Reshaping a minibinder against the protein A7UA95

The target was the protein with UniProt accession A7UA95, or possibly one domain of it. Its binding site lay across several helices, where aromatic and aliphatic side chains mixed with polar and charged ones.

The target sequence was: ASLSLLSISDLVPDLQFIFFWMSNAIEILYFIQQKSPAYMQTIELMDDKAGSKESLLSATISANEEAMTILEEVIMYTFQQCVYYITKTLYVVLPGLLDCNPFGTEPSSEQCRRAAGVCVCAVCVMPEAVRRVVSVFQTTSDLLQQYQVHSEIQSQMFAYLFFFTNVSLFNQLIDKGPARGWFQRSRVLQIQASVKILLDWAKGAGHNHLAQKFFAKFCSTVTILASPPQQLSQMSWKALCAEHPSLKPVQLHRILTQYQLMAELGPLPIWQPSSEDEAYIYRTVDLLESFENH

The starting design was a helical minibinder of 80 residues: SPELRELLKEAAEILYEAIELALKLGDPELFRELLLAIAELIRLAVELKRKGDPEILKRAKELIEKLREILEKARELLEK

A model of the two together, with the target as the first chain:
Amino acid sequence: ASLSLLSISDLVPDLQFIFFWMSNAIEILYFIQQKSPAYMQTIELMDDKAGSKESLLSATISANEEAMTILEEVIMYTFQQCVYYITKTLYVVLPGLLDCNPFGTEPSSEQCRRAAGVCVCAVCVMPEAVRRVVSVFQTTSDLLQQYQVHSEIQSQMFAYLFFFTNVSLFNQLIDKGPARGWFQRSRVLQIQASVKILLDWAKGAGHNHLAQKFFAKFCSTVTILASPPQQLSQMSWKALCAEHPSLKPVQLHRILTQYQLMAELGPLPIWQPSSEDEAYIYRTVDLLESFENH
Amino acid sequence: SPELRELLKEAAEILYEAIELALKLGDPELFRELLLAIAELIRLAVELKRKGDPEILKRAKELIEKLREILEKARELLEK
């Protein structure tokens, strides 16, 4: 069949397996780290064969270091495999955020209108495209909690997922936006509303700081595009660069160019790039971000 | 695939017992051998899920047999 969309629910059994092994490797690593000093002290207290005691200590240190190295490799590998499966799903579902209309979705007639004002009703009106993306993040969170994965690893995973989301949406917007009409103000406001749903999820899940850091480029782009002309036209190039440090000069220039076209504005002197940035813009032809760069 | 799921469930049961025995510290080489076998099995299981290659399934079965042998050695060491 031509159905290439994968639901994250179809991958849960594979993710459960990988999270199981990752969590176990983390727990064993932690156990070794906690017990190693006590074990070394036990060896130190042995009366037998004083010269053999030093050899045993050396062998034990070496074995513990080797075991920790192997466990760290397992953790890295399983982490990468989790990310692979999750981002494979994200890659497929993320573009839908750019095409959906969160404002135009009314509750279905009788049932949802009667429930207006409750959380169930809000879920019923959420565009399917947004639901699919949030479901990936929520399922990931649920699995990490189910297997009691260490919080540092959880943070690294969501940091990467927000980074991946950032790159995917930014590249789609830059590459396909002109042809798809995604720079029109009504569309940008719809995109902003859809992104806010994901950001609200991140805040409620305790990952707001990760979203702010790793989802910054796309969010800055949407913030600029959604700004009223009266506010944005008062900001100089230098001020815009300072307010949006996640955007490269060539990217900011492209975004402002699209803004001018959408708002039917002529060139604004206040938006003229600095001499340094202008030279950079002429040298830099690649507007897109790499999924390898974080 | 039902065969892959049974292999992975079997491997998980062996692993839990093997790790407990290895952590009681009888033999650093046995501990290392268990960890390497586990790491290889995880890699094979993920590859088998992606590709479904019968050669990978055969390697996974051979590795489970090796893991059982390591587990039996660990049990014998603890009885001493």

Nothing was measured at the bench; every structure and outcome here was a computed prediction. Each mutant was built on the best design so far, called the reference, and compared with it.

The first mutant was A12I, in the binder's first helix, where alanine rested against target F20. When it was modeled, the complex was destabilized. No reliable pose emerged, so it was only a guess that branched isoleucine needed too much room.

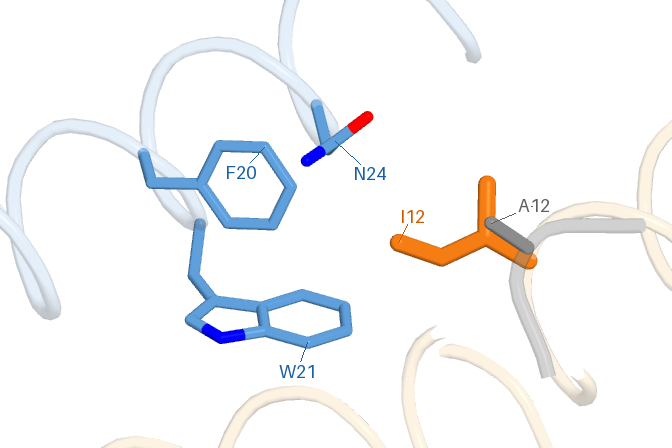
A12I is shown near target F20, W21 and N24, with the old binder laid onto the new pose, the old side chain gray, the new one orange and target residues blue. Throughout, dashed lines are the polar contacts of just the one model drawn; the text counts only contacts that most of the models share.

Next came L36K in the second helix, where leucine lay against target I70. Once lysine was introduced, the design became a slightly weaker binder in the prediction. Its placement was uncertain, though a charge may have been a poor partner for isoleucine.

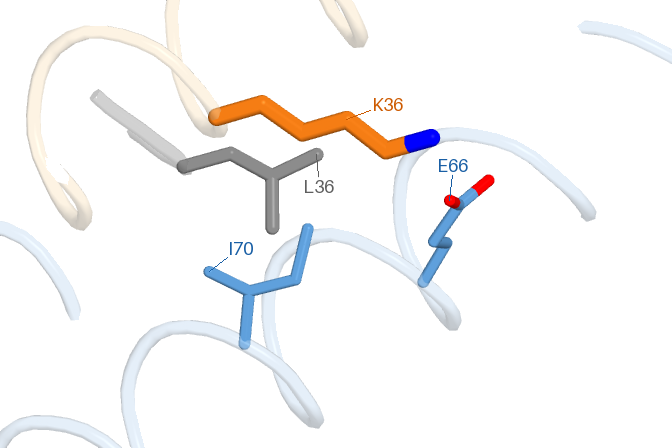
L36K is shown with target E66 and I70.

L23E/A45V changed a first-helix leucine touching target F31 and a second-helix alanine touching target F17. Predicted binding was greatly enhanced, and this mutant became the reference. Binder E23 stayed against target F31 and added a backbone hydrogen bond to K35, while binder V45 reached both F17 and W21. Contacts also appeared with target Y39 and I43, although a salt bridge to E66 was lost. Valine plausibly filled space beside the aromatic rings, but this comparison could not divide the credit.

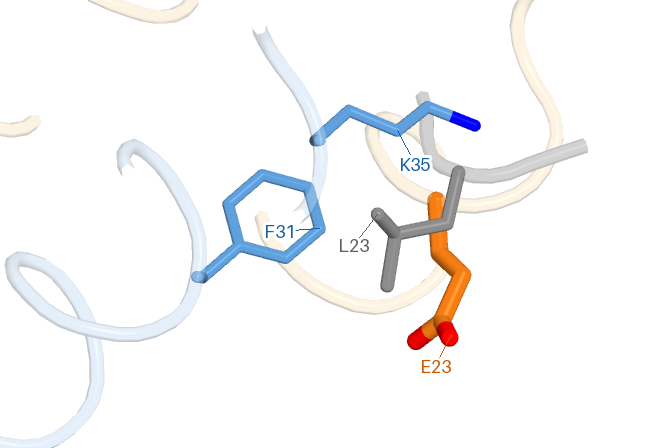
L23E is shown with target F31 and K35, the old binder laid onto the new pose.

K49L replaced a second-helix lysine that formed a salt bridge with target D14 and leaned on F17. It had essentially no effect on predicted binding, so the reference stood. Leucine kept the F17 contact, and gains elsewhere, including a hydrogen bond from binder Y16 to target N24, may have offset the lost charge pair.

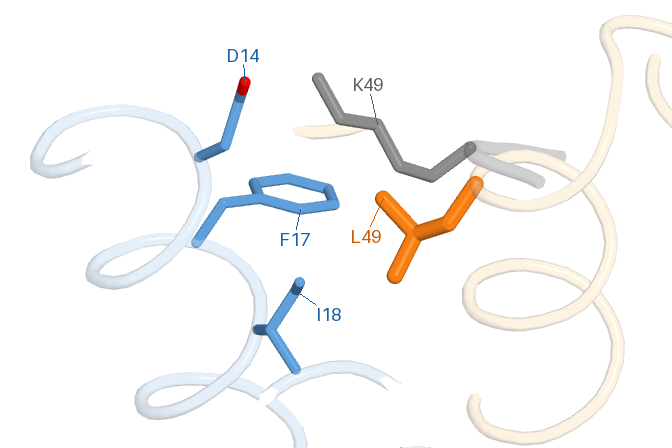
K49L is shown with target D14, F17 and I18.

L25W/L35N altered a loop leucine with a backbone hydrogen bond to target Y39 and a second-helix leucine touching target I32. The computed verdict was improved binding, and both replacements were carried forward. Tryptophan kept the backbone bond and laid its ring against target F31 and Y39, while asparagine still met I32. Binder L15 also gained target N24 and I28. The added packing could have helped, but neither replacement was tested alone.

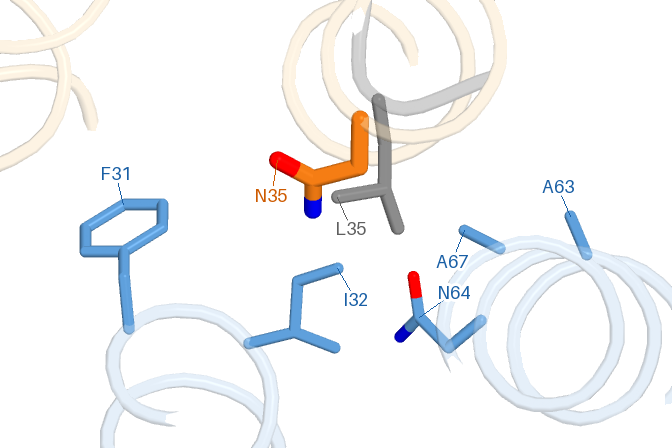
L35N is shown with target F31, I32, A63, N64 and A67.

L15Y/N35F/R43I spanned the first two helices. Binder L15 had touched target W21, N24 and I28, binder N35 had touched I32, and binder R43 had touched I70 and V74. When the trio was modeled, the complex was severely destabilized. The binder could not be placed with confidence, leaving crowding by the new aromatic rings as a conjecture.

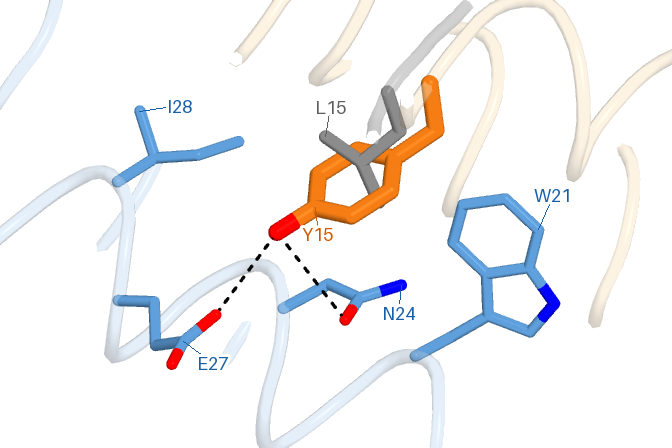
L15Y is shown with target W21, N24, E27 and I28.

F31Y/V46I lay in the second helix. Binder F31 sat among the target's own F31, I32, K35, Y39 and N64, and binder V46 met target Y77 and T78. With both introduced, the design was predicted to be neither tighter nor weaker, and it was set aside. Tyrosine hydrogen-bonded to target S36 and the backbone of I32, and isoleucine additionally reached F17 and W21. Lost packing on target I28 perhaps cancelled those gains.

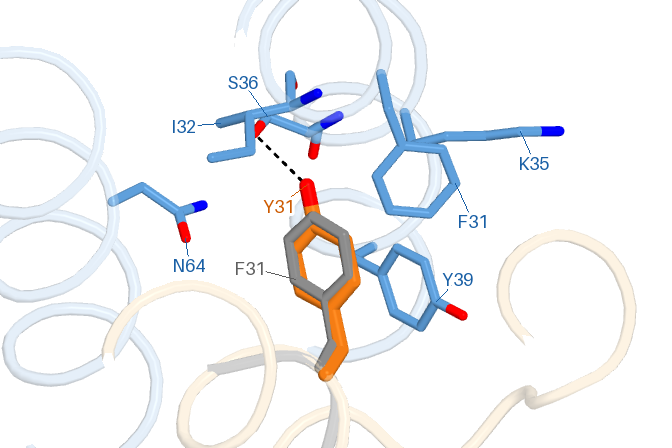
F31Y is shown with target F31, I32, K35, S36, Y39 and N64.

F31Y/K66E changed that same phenylalanine along with a third-helix lysine that had no lasting contact with the target. Modeled binding was diminished. Tyrosine now made a backbone hydrogen bond to target Y39 and none to S36, and packing on I28 was again lost. Binder E66 also made no steady contact, so its role was unexplained.

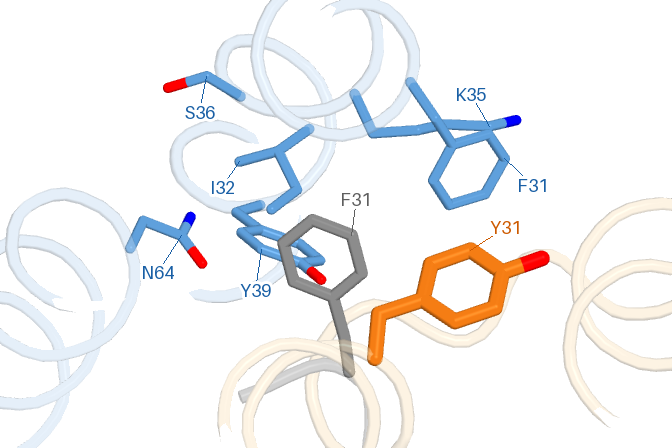
F31Y is shown among target residues including K35, S36 and Y39.

W25L/F31Y/E40K combined the tyrosine with changes to the loop tryptophan, which lay on target F31 and Y39, and a second-helix glutamate that grazed target I70. Together they left predicted binding about the same, and none was kept. Tyrosine hydrogen-bonded to target S36 and lysine formed a salt bridge with target E66, possibly balancing the loss of the tryptophan's packing.

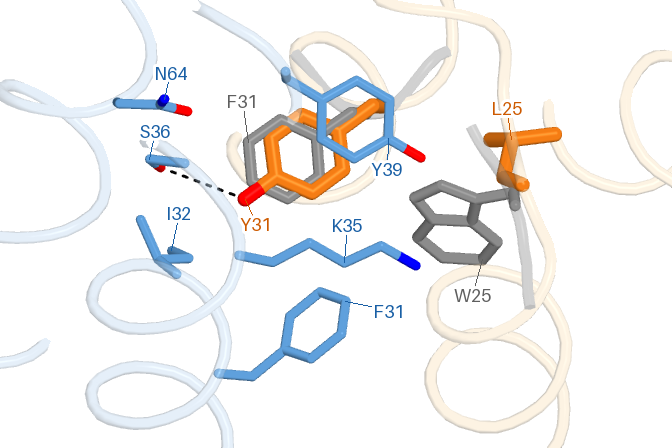
F31Y and W25L are shown with target residues including F31, S36 and Y39.

V45A restored the original alanine where valine touched target F17 and W21. The prediction was weaker binding than the reference. Alanine held on to W21 but no longer reached F17, suggesting that valine's extra methyl groups served to span the rings.

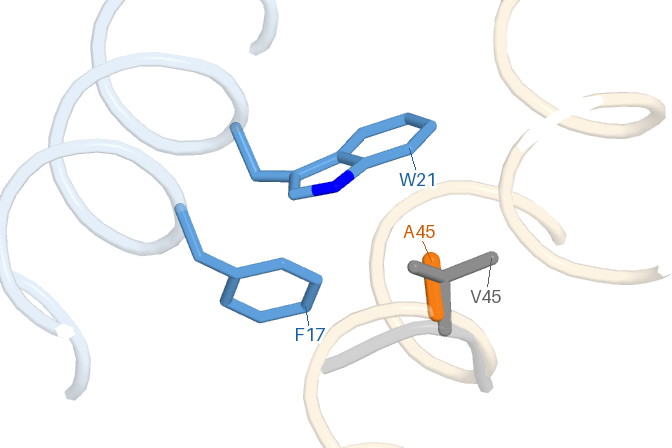
V45A is shown with target F17 and W21.

W25L/V46I/K49R replaced the tryptophan on target F31 and Y39, the valine on Y77 and T78, and the lysine on F17. When it was modeled, the complex was slightly stabilized, making this the new reference. Leucine preserved the backbone bond to target Y39, isoleucine added W21, and arginine made a salt bridge to D14 while still touching F17. Either the fuller packing or the charge pair might have supplied the small gain.

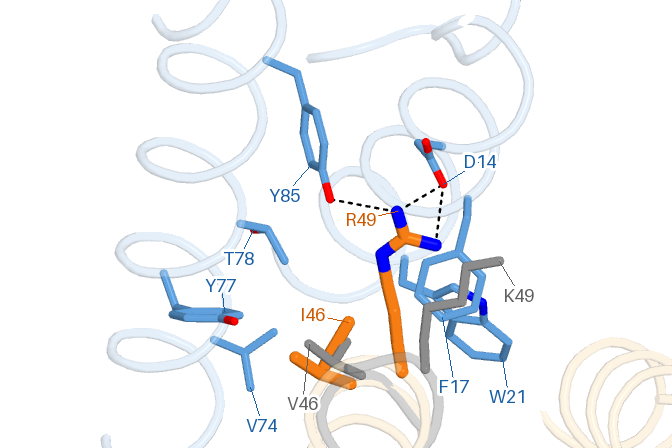
V46I and K49R are shown with target residues including D14, F17, W21, Y77 and T78.

V45A was then made in this reference, where valine again spanned target F17 and W21. Once alanine was introduced, the design was expected to bind more weakly. The position lost F17 as before, as did binder L8, supporting the idea that alanine was too short here.

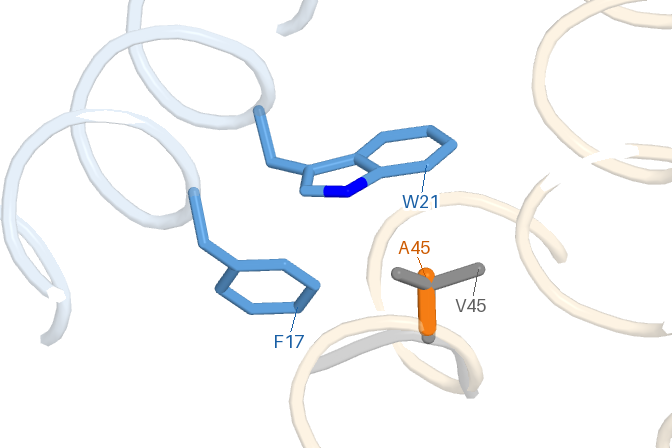
V45A is shown beside the target rings F17 and W21.

R43L/R50N replaced second-helix arginines resting on target I70 and Y77, respectively. Computed binding was sharply diminished. Yet leucine touched I70 and V74, and asparagine stayed on Y77 and hydrogen-bonded to it. These contacts did not explain the drop.

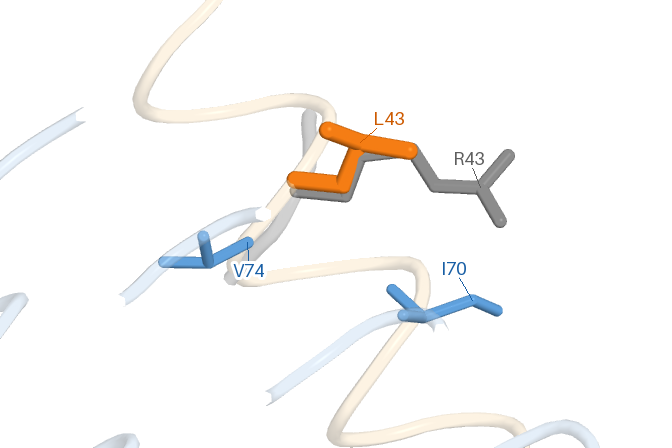
R43L is shown with target I70 and V74.

F31Y was tried alone, where the binder's phenylalanine now met target F31, K35 and Y39. It slightly improved predicted binding and was adopted. Tyrosine retained those neighbors and hydrogen-bonded to target S36, including its backbone. The hydroxyl probably gave a small benefit that depended on context, since the earlier combinations containing it had brought no gain.

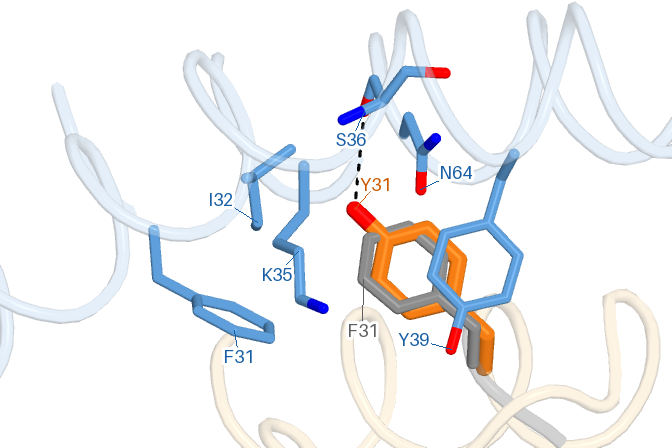
F31Y is shown with target residues including F31, K35, S36 and Y39.

A12H/L15T/R49T changed the alanine against target F20 and W21, the leucine against W21 and N24, and the arginine against D14 and F17. Binding was predicted to be far weaker than for the reference. Histidine touched only target F20, binder T15 shifted to target I28, and binder T49 kept F17 without the salt bridge. Losses at target W21 and D14 were plausible causes, though no single replacement could be blamed.

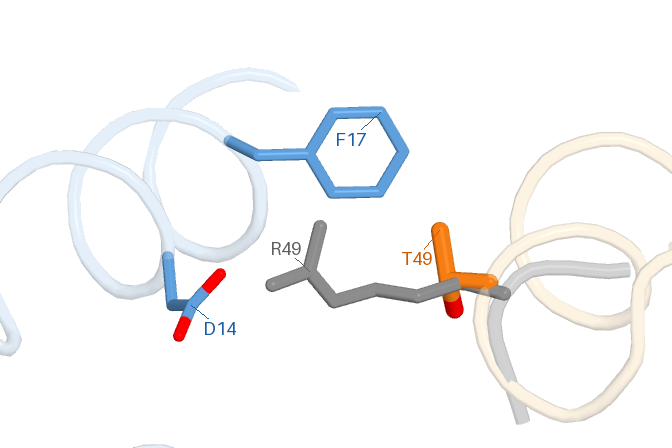
R49T is shown with target D14 and F17.

The best design overall carried L23E/F31Y/L35N/A45V/V46I/K49R. It had a confidently modeled interface and was predicted to bind far better than the start.

Its sequence was: SPELRELLKEAAEILYEAIELAEKLGDPELYRELNLAIAELIRLVIELRRKGDPEILKRAKELIEKLREILEKARELLEK

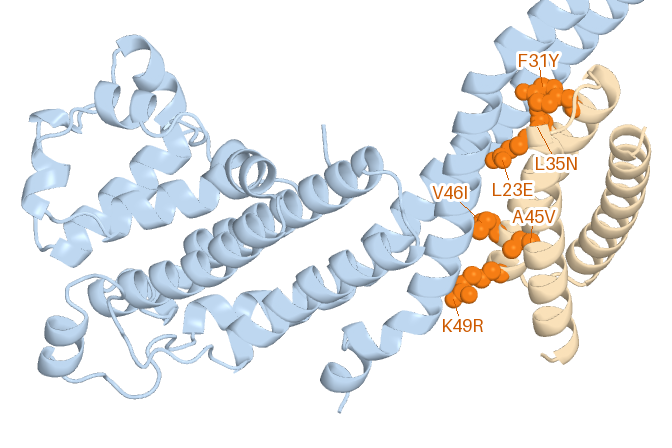
The whole final complex is shown with the target pale blue, the binder pale orange and side chains that differ from the start as orange spheres.

The predictions favored a binder that covered target F17, F20 and W21 with modestly sized nonpolar side chains. The clearest case was valine over alanine at binder position 45, surrounded by binder L8, A11, A12, L15, I42 and I46. Along the second helix, binder L36 and A39 covered the region around target A67, and binder R43 and R50 lay on I70, V74 and Y77.

Toward the ends of the site, the predictions leaned to side chains that combined packing with a polar bond. Tyrosine at binder position 31 offered a slight gain beside target S36. Arginine at 49 paired with target D14, although an earlier salt bridge there had been dispensable. Like binder E23, N35 and I46, that arginine was supported only as part of a combination.

The predictions argued against isoleucine at binder position 12, alanine at 45 and, mildly, lysine at 36. They most strongly disfavored the combinations L15Y/N35F/R43I, R43L/R50N and A12H/L15T/R49T, all of which replaced several residues already seated against the target.